Interviewer: The target is an ABM domain-containing protein from Cyanobacteriota, possibly just one domain of it: MVIEWLKFKVPQEKWEQFIQRDQDVWTAGLKSFDGFLGKEIWVDPVENEVVMLIRWETREKWKSVPQSTIDELDAKMGDLQIAIAESREYQVRKFLH

The starting design is a 63-residue minibinder: MRKYTEEDLRNLSFEELREIAEEYAELDEEWRPIFENAIRSGDDRILWNAVKHWARKNGLLLQ

Predicted complex (target, then binder):
């Protein structure tokens, strides 16, 4: 299992709109792809950051999402297109639920 | 400044995108950390995302 970790700098007045649009666009668009396991969205209210953790079955399945799909979903964010401020990849060694 | 289509940017190598990102980082201190992170990631998709978003924000992305 692999974690796609994304950080966005989002003004406080846009947090809820950004999170809702992300769910309607990115989560809805990606959840049917093979290997998508789940997603969490965290807010840091001190730094005005939104963090997304996406769980993928494998790196291969994560990277198999077509670029055309990524471009389409990014465009659908419309006026809430916000650049990724930081990204990381993690390999999950133990997962306790 | 040079204008790009999305197709132009998608066809660039990581090194070509890095050169553009370094140019944009010199023009915009607020975005410098975003470009530095994207370059450090070594990931074409992350670097492409940073360059595309800045270009669009600044009127350099052709439709």
């Amino acid at each position: 299992m692999v974690i796609e970790w994304l950080k966005f700098k989002v003004p406080q007045e846009k947090w809820e709109q950004f999170i809702q649009r992300d769910q309607d666009v990115w989560t809805a668009g990606l959840k049917s792809f093979d290997g998508f396991l789940g997603k969490e969205i965290w807010v840091d209210p001190v730094e005005n950051e939104v963090v997304m953790l996406i769980r993928w079955e494998t790196r291969e399945k994560w990277k198999s999402v077509p670029q055309s799909t990524i471009d389409e979903l990014d465009a659908k964010m419309g006026d809430l297109q916000i650049a990724i401020a930081e990204s990381r990849e993690y390999q999950v060694r133990k997962f306790l639920h | 400044m040079r204008k790009y289509t999305e197709e132009d940017l998608r066809n660039l190598s990581f090194e070509e995108l890095r050169e553009i990102a370094e140019e944009y980082a010199e023009l915009d201190e607020e975005w410098r950390p975003i470009f530095e992170n994207a370059i450090r990631s070594g990931d074409d998709r992350i670097l492409w995302n940073a360059v595309k978003h800045w270009a669009r924000k600044n009127g350099l992305l052709l439709q």

How does it sit on the target?

Designer: Every structure and binding effect here is computed, not measured. The binder's fourth helix makes most of the contacts. Its R45, W48 and K52 meet I70, D71 and D74 on a target helix, and its I46 rests against target S87 on a strand. Along a target loop, binder N49 hydrogen-bonds to the I84 backbone, while binder H53 and R56 cover the stretch from Q81 to A83.

From the third helix, W31 touches target A83 and N37 reaches the strand. Binder R10 and D43 form salt bridges with target D71 and K63, respectively.

Interviewer: Taking that as the working design, does the R45E mutant bind the target more tightly?

Designer: No, it is predicted to bind less tightly. Binder R45 lies against target I70, and with glutamate there, no reliable binding pose emerges. The change both shortens the side chain and reverses its charge, so either could be responsible. We keep R45.

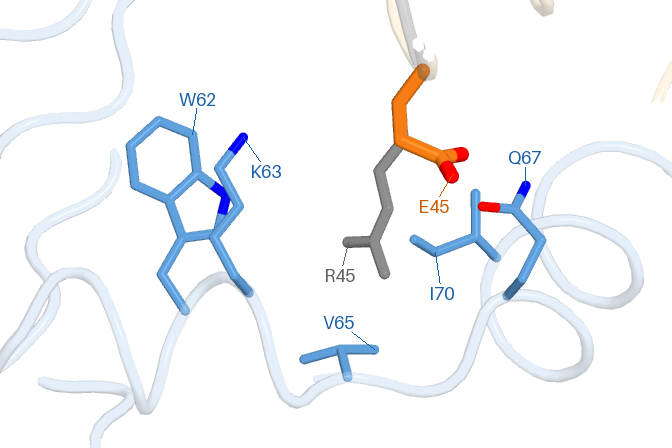
R45E is overlaid on the earlier pose, with the old side chain in gray, the new one in orange and target W62, K63, V65, Q67 and I70 in blue. Dashes in these pictures mark polar contacts in a single prediction; some don't hold up in repeat predictions, and the text doesn't count them.

Interviewer: Would R10E be a step backward?

Designer: No, the prediction is more like standing still. On the first helix, arginine's salt bridge with target D71 gives way to two neighboring negative charges. That would ordinarily be unfavorable, so this bridge seems to contribute little. The working design stays as it is.

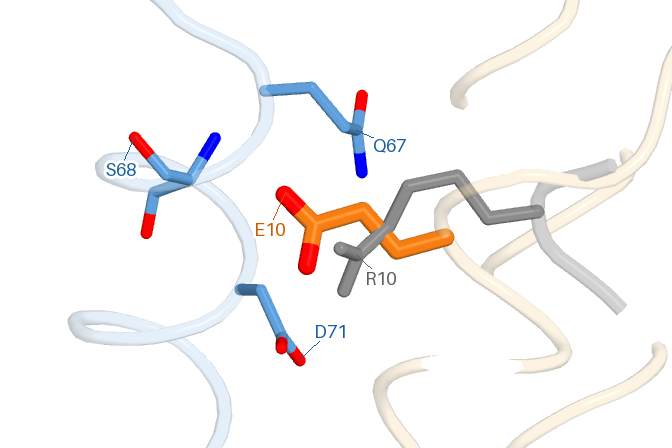
R10E is shown with target Q67, S68 and D71.

Interviewer: Is binding impaired by H53V?

Designer: Yes, predicted binding is impaired. The histidine lies across target Q81, I82 and A83, whereas the valine mutant cannot be placed with confidence. A short, branched side chain may be unable to span that loop as a ring does.

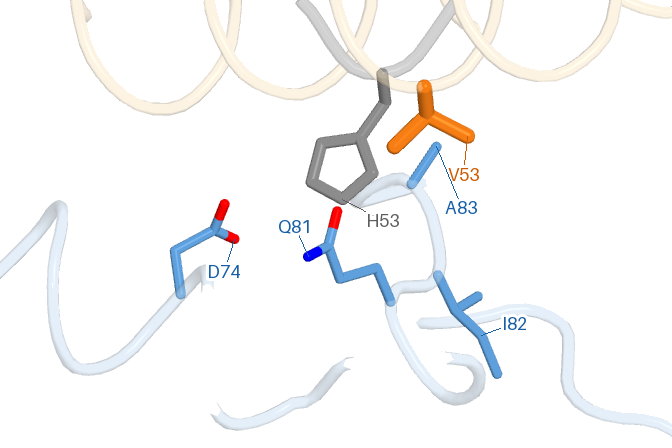
H53V is shown with target D74, Q81, I82 and A83.

Interviewer: Where does H53W land relative to the working design?

Designer: Below it in predicted binding, again without a dependable pose. Since a smaller and a larger side chain both lose, I infer that the target loop suits histidine's size or its polar nitrogens. H53 stays.

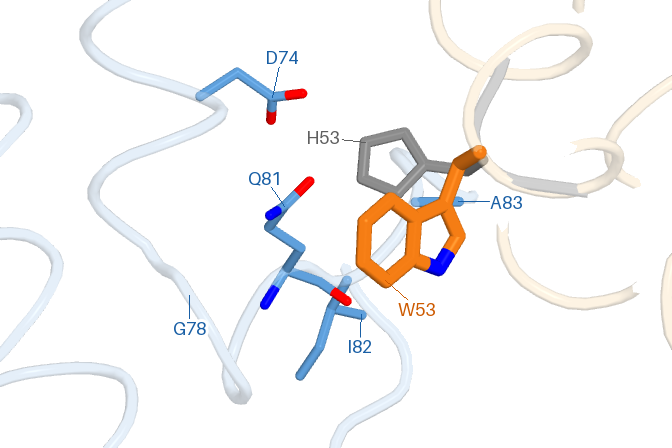
H53W is overlaid on the earlier pose near target D74, G78, Q81, I82 and A83.

Interviewer: Does binding survive R45K intact?

Designer: No, it is expected to weaken, and the binder's placement becomes uncertain. Lysine keeps the positive charge, so charge alone seems insufficient here. Arginine's longer reach and flat tip, rich in hydrogen-bond donors, may fit better beside target I70.

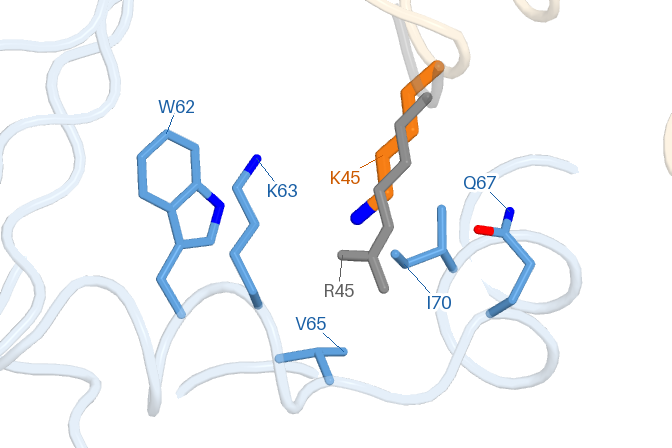
R45K is shown with target W62, K63, V65, Q67 and I70.

Interviewer: Is N37R a tighter or a looser binder than the working design?

Designer: Looser, by the prediction. Binder N37 rests on target E86 and hydrogen-bonds to the S87 backbone. Arginine could in principle pair with that glutamate, but the mutant has no convincing pose. Its side chain may be too long to sit so near the strand.

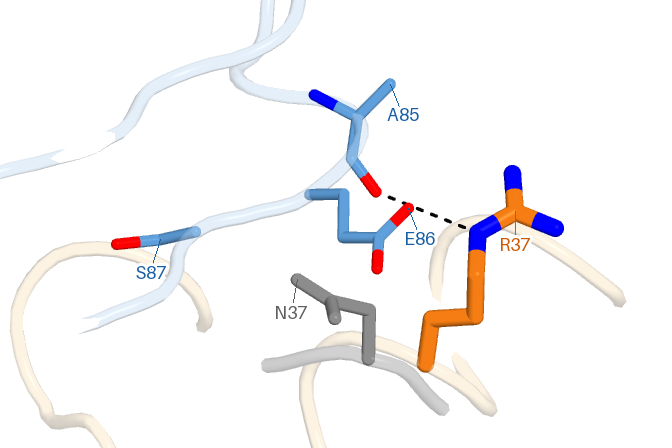
N37R is shown with target A85, E86 and S87.

Interviewer: Does R10Q/N37A/W48Y bind more tightly?

Designer: No, its computed binding is weaker. Binder R10 and W48 both contact target D71 in the working design. Glutamine gives up the charge, tyrosine offers a smaller ring, and alanine cannot make asparagine's hydrogen bond to the strand. With three changes and no trustworthy pose, I can't assign the blame.

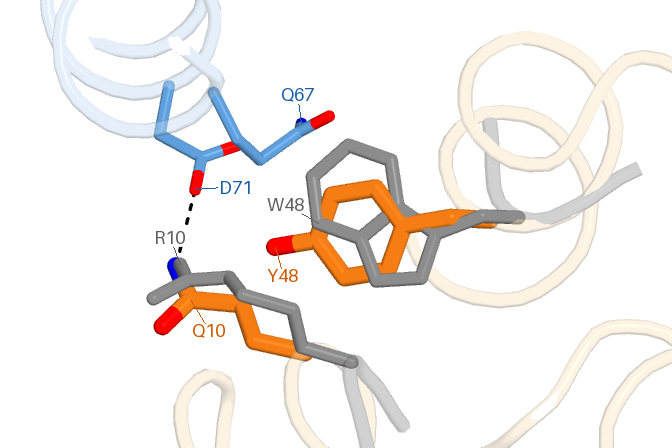
W48Y and R10Q are shown with target Q67 and D71.

Interviewer: Would N49D be a step backward?

Designer: No, it is a large predicted step forward. Like asparagine, aspartate sits against target I84 and hydrogen-bonds to its backbone. Elsewhere, binder R10 gains contact with target Q67, while W48 mostly slips off target D71.

The contacts don't explain so large a gain, especially as binder D49 and E6 now put negative charges near target D74. Aspartate may accept a stronger backbone hydrogen bond while keeping nearly the same shape. This mutant becomes the working design.

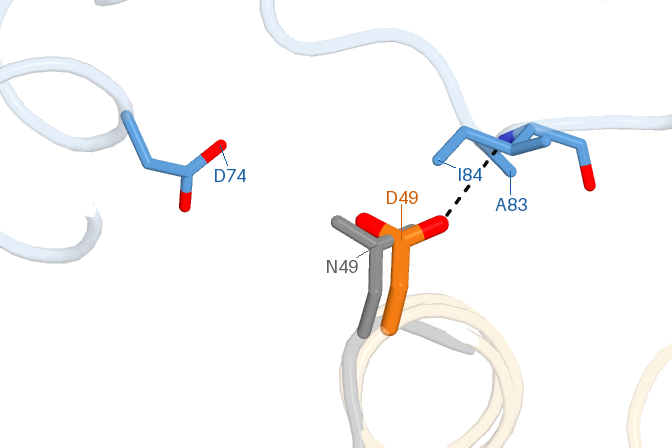
N49D is shown with target D74, A83 and I84.

Interviewer: Is binding impaired by I34V/N37M/D49E?

Designer: Yes, severely in the prediction, and no clear pose remains. Valine trims the third-helix side chain touching target A85, methionine lacks the amide that bonds to target S87, and glutamate lengthens the acid facing target I84. Any of these could spoil a close fit, so none is carried forward.

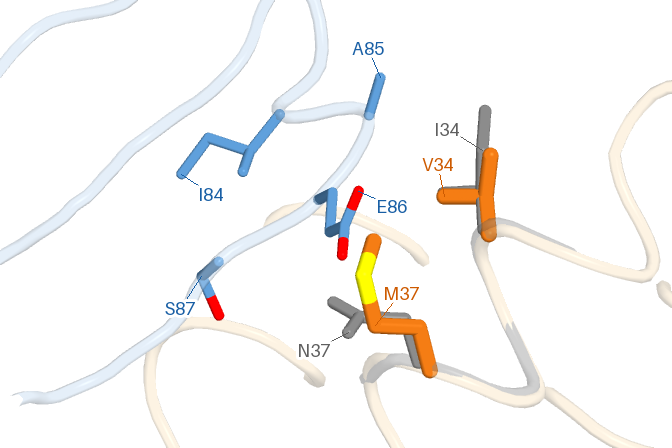
N37M and I34V are overlaid on the earlier pose near target I84, A85, E86 and S87.

Interviewer: Where does N37S/D43E/W48M land?

Designer: Above the working design in predicted binding. Binder S37 hydrogen-bonds to the backbone of target A85, replacing the bond to S87. In a binder loop, the longer E43 keeps the salt bridge to target K63 and adds one to R59, though it also nears the target's acidic E89.

Binder M48 settles against target Q67, where tryptophan only grazed D71. Binder E6 now touches target D71 and K52 bridges to it, while I34 loses its contact with target A85. No change can be credited alone, and all three enter the working design.

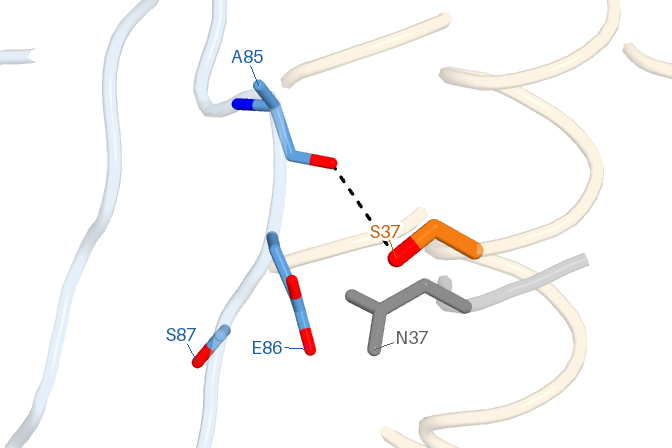
N37S is shown with target A85, E86 and S87.

Interviewer: Does binding survive D49Y/H53L/R56T intact?

Designer: No, modelled binding weakens. Tyrosine contacts target D74, I82 and I84, and its backbone hydrogen bond goes to I82 instead of I84. Leucine still touches target Q81 and A83 but loses I82, along with the hydrogen bond histidine now makes to D74. Threonine keeps neither of arginine's links, to target D74 and Q81.

Binder E6 and K52 also let go of target D71. The added nonpolar surface apparently doesn't repay the lost polar contacts, so the working design stands.

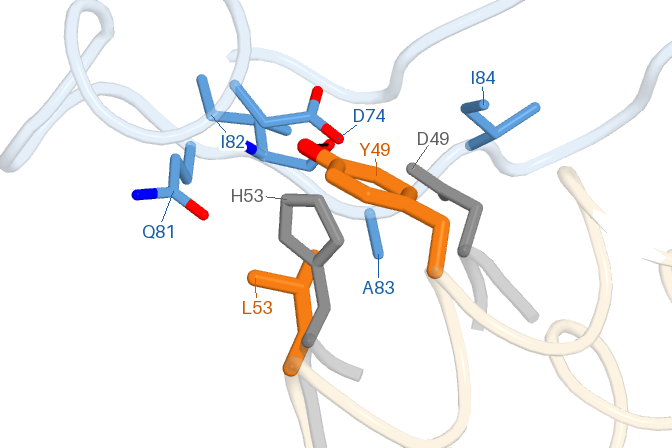
D49Y and H53L are shown with target D74, Q81, I82, A83 and I84.

Interviewer: Is E6L a tighter or a looser binder?

Designer: Tighter, as computed. On the first helix, glutamate presses a negative charge against target D71. Leucine keeps the contact without that repulsion, which plausibly explains the gain. Meanwhile, binder K52 comes to rest on target D74, and R56 loses its salt bridge there. L6 joins the working design.

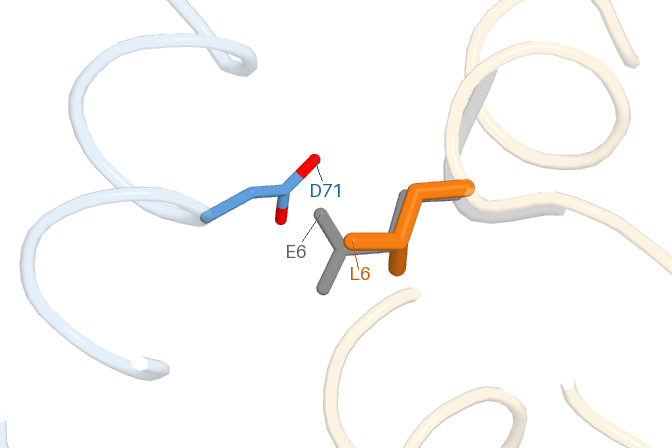
E6L is shown with target D71.

Interviewer: Does A55L bind more tightly than that?

Designer: No, it is predicted to bind about as tightly. Although position 55 is on the fourth helix, neither alanine nor leucine makes a consistent target contact, so the extra bulk seems to have nothing to engage. We keep A55.

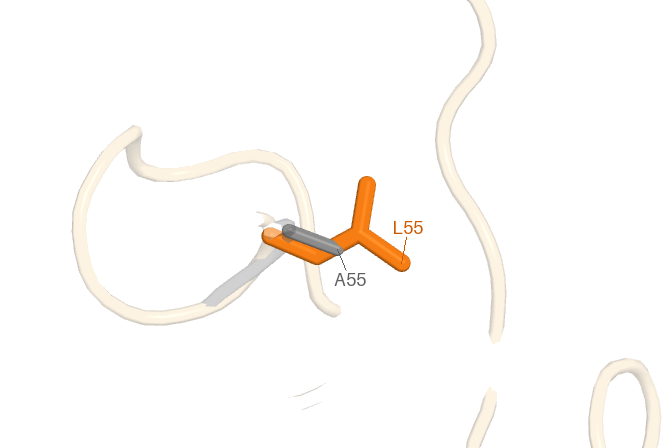
A55L is shown with no target residue close enough to draw.

Interviewer: Would L6A be a step backward?

Designer: No, predicted binding holds about level. Alanine still touches target D71. Binder R45 gains a hydrogen bond to target Q67, and K52 no longer lies against D74. This suggests that E6L helps by removing the acid more than by supplying leucine's bulk. L6 remains.

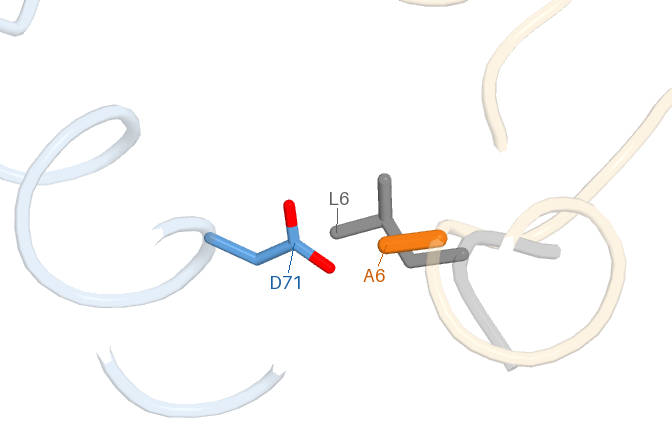
L6A is shown with target D71.

Interviewer: Is binding impaired by L6F/E43Y/R56L?

Designer: Yes, the predicted loss is large. Phenylalanine keeps the contact with target D71, but tyrosine trades the salt bridges to target R59 and K63 for packing and a hydrogen bond with K63. Leucine only brushes target Q81, losing arginine's hydrogen bond, and binder K52 packs less closely on target D74. The lost polar pairings are a plausible cause, though no change is isolated.

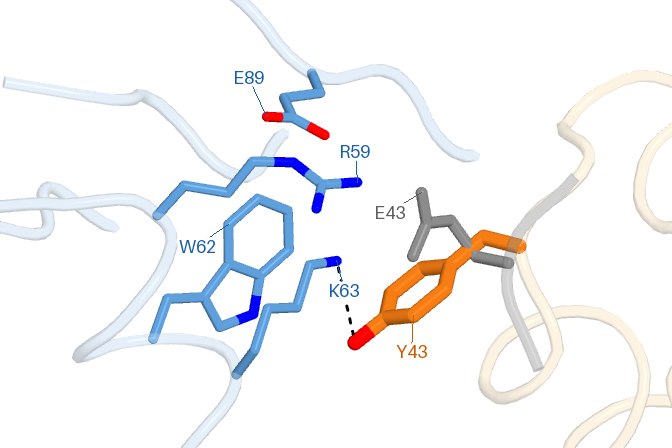
E43Y is shown with target R59, W62, K63 and E89.

Interviewer: Where does R45L/D49K/K52F land?

Designer: Far below the working design in predicted binding, with no credible pose. In the working design, R45 hydrogen-bonds to the backbone of target K63 and V65, D49 bonds to that of I84, and K52 bridges to target D71 and D74. Leucine and phenylalanine cannot make those polar links, and lysine replaces an acceptor with a donor. Their separate costs are unknown.

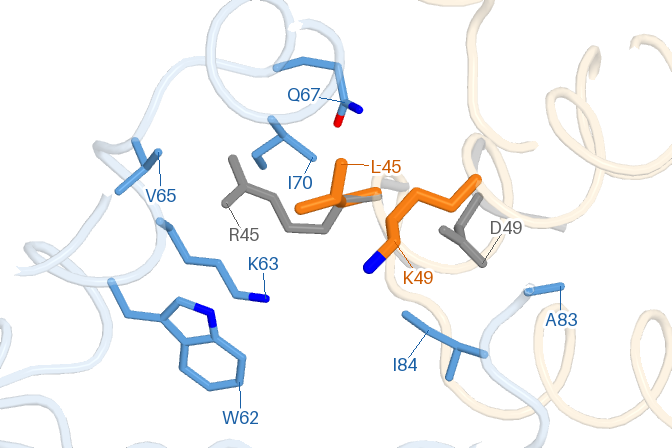
D49K and R45L are overlaid on the earlier pose near target K63, V65, I70, A83 and I84.

Interviewer: Does binding survive R45M intact?

Designer: No, it is predicted to weaken sharply, and the pose is unresolved. Methionine might still lie against target I70, but it cannot donate hydrogen bonds to the K63 and V65 backbone. Together with the glutamate and lysine mutants, this points to a need for arginine's guanidinium group.

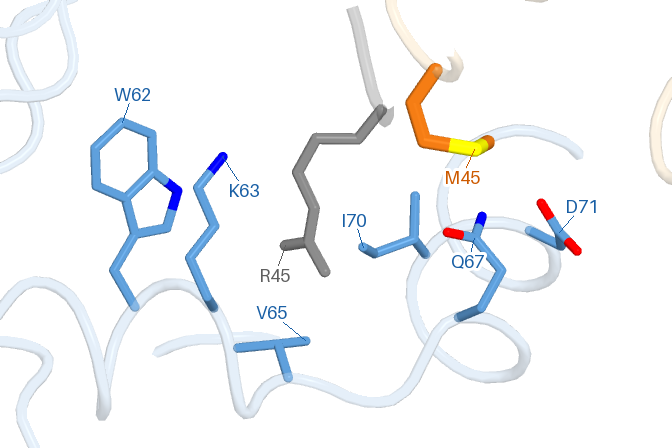
R45M is shown with target W62, K63, V65, Q67, I70 and D71.

Interviewer: Which design comes out best overall?

Designer: The one carrying E6L/N37S/D43E/W48M/N49D. It has a confidently modelled interface and is predicted to bind far better than the start: MRKYTLEDLRNLSFEELREIAEEYAELDEEWRPIFESAIRSGEDRILMDAVKHWARKNGLLLQ

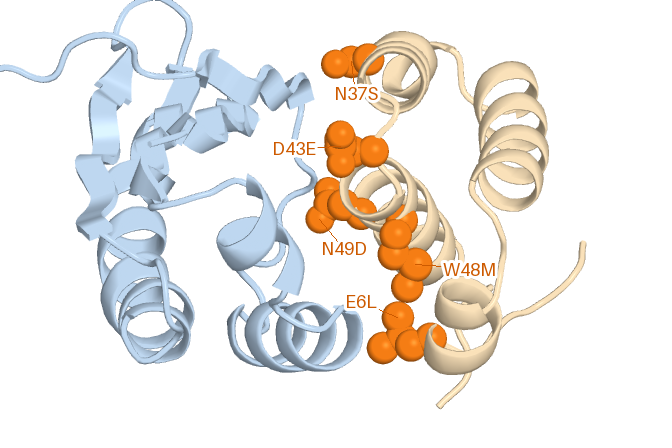
The whole final complex shows the target in pale blue and the binder in pale orange, with side chains that differ from the start as orange spheres.

Interviewer: What does this target want from a binder?

Designer: The predictions favor closely fitted polar side chains on the fourth helix: arginine at 45 for the target's K63 and V65 backbone, aspartate at 49 for its I84 backbone, and histidine at 53 across Q81 to A83. Single changes support each of these.

They also favor an uncharged residue such as leucine or alanine at binder position 6, facing target D71. With support only from combined changes, they favor glutamate at 43 for target R59 and K63, lysine at 52 for D71 and D74, and arginine at 56 for Q81. Binder S37 and M48 belong to a favorable combination but aren't among the final design's main contacts, while W31 and I46 pack against target A83 and S87. Positions 10 and 55 each tolerate the one change made there alone.

The predictions argue against replacing binder R45, even with lysine, resizing H53, putting arginine at 37, or swapping several polar contacts for hydrophobic ones. Nearby charge alone is a poor guide: they disfavor an acid at 6 beside target D71, yet favor one at 49 beside target D74, where it also holds the target's backbone.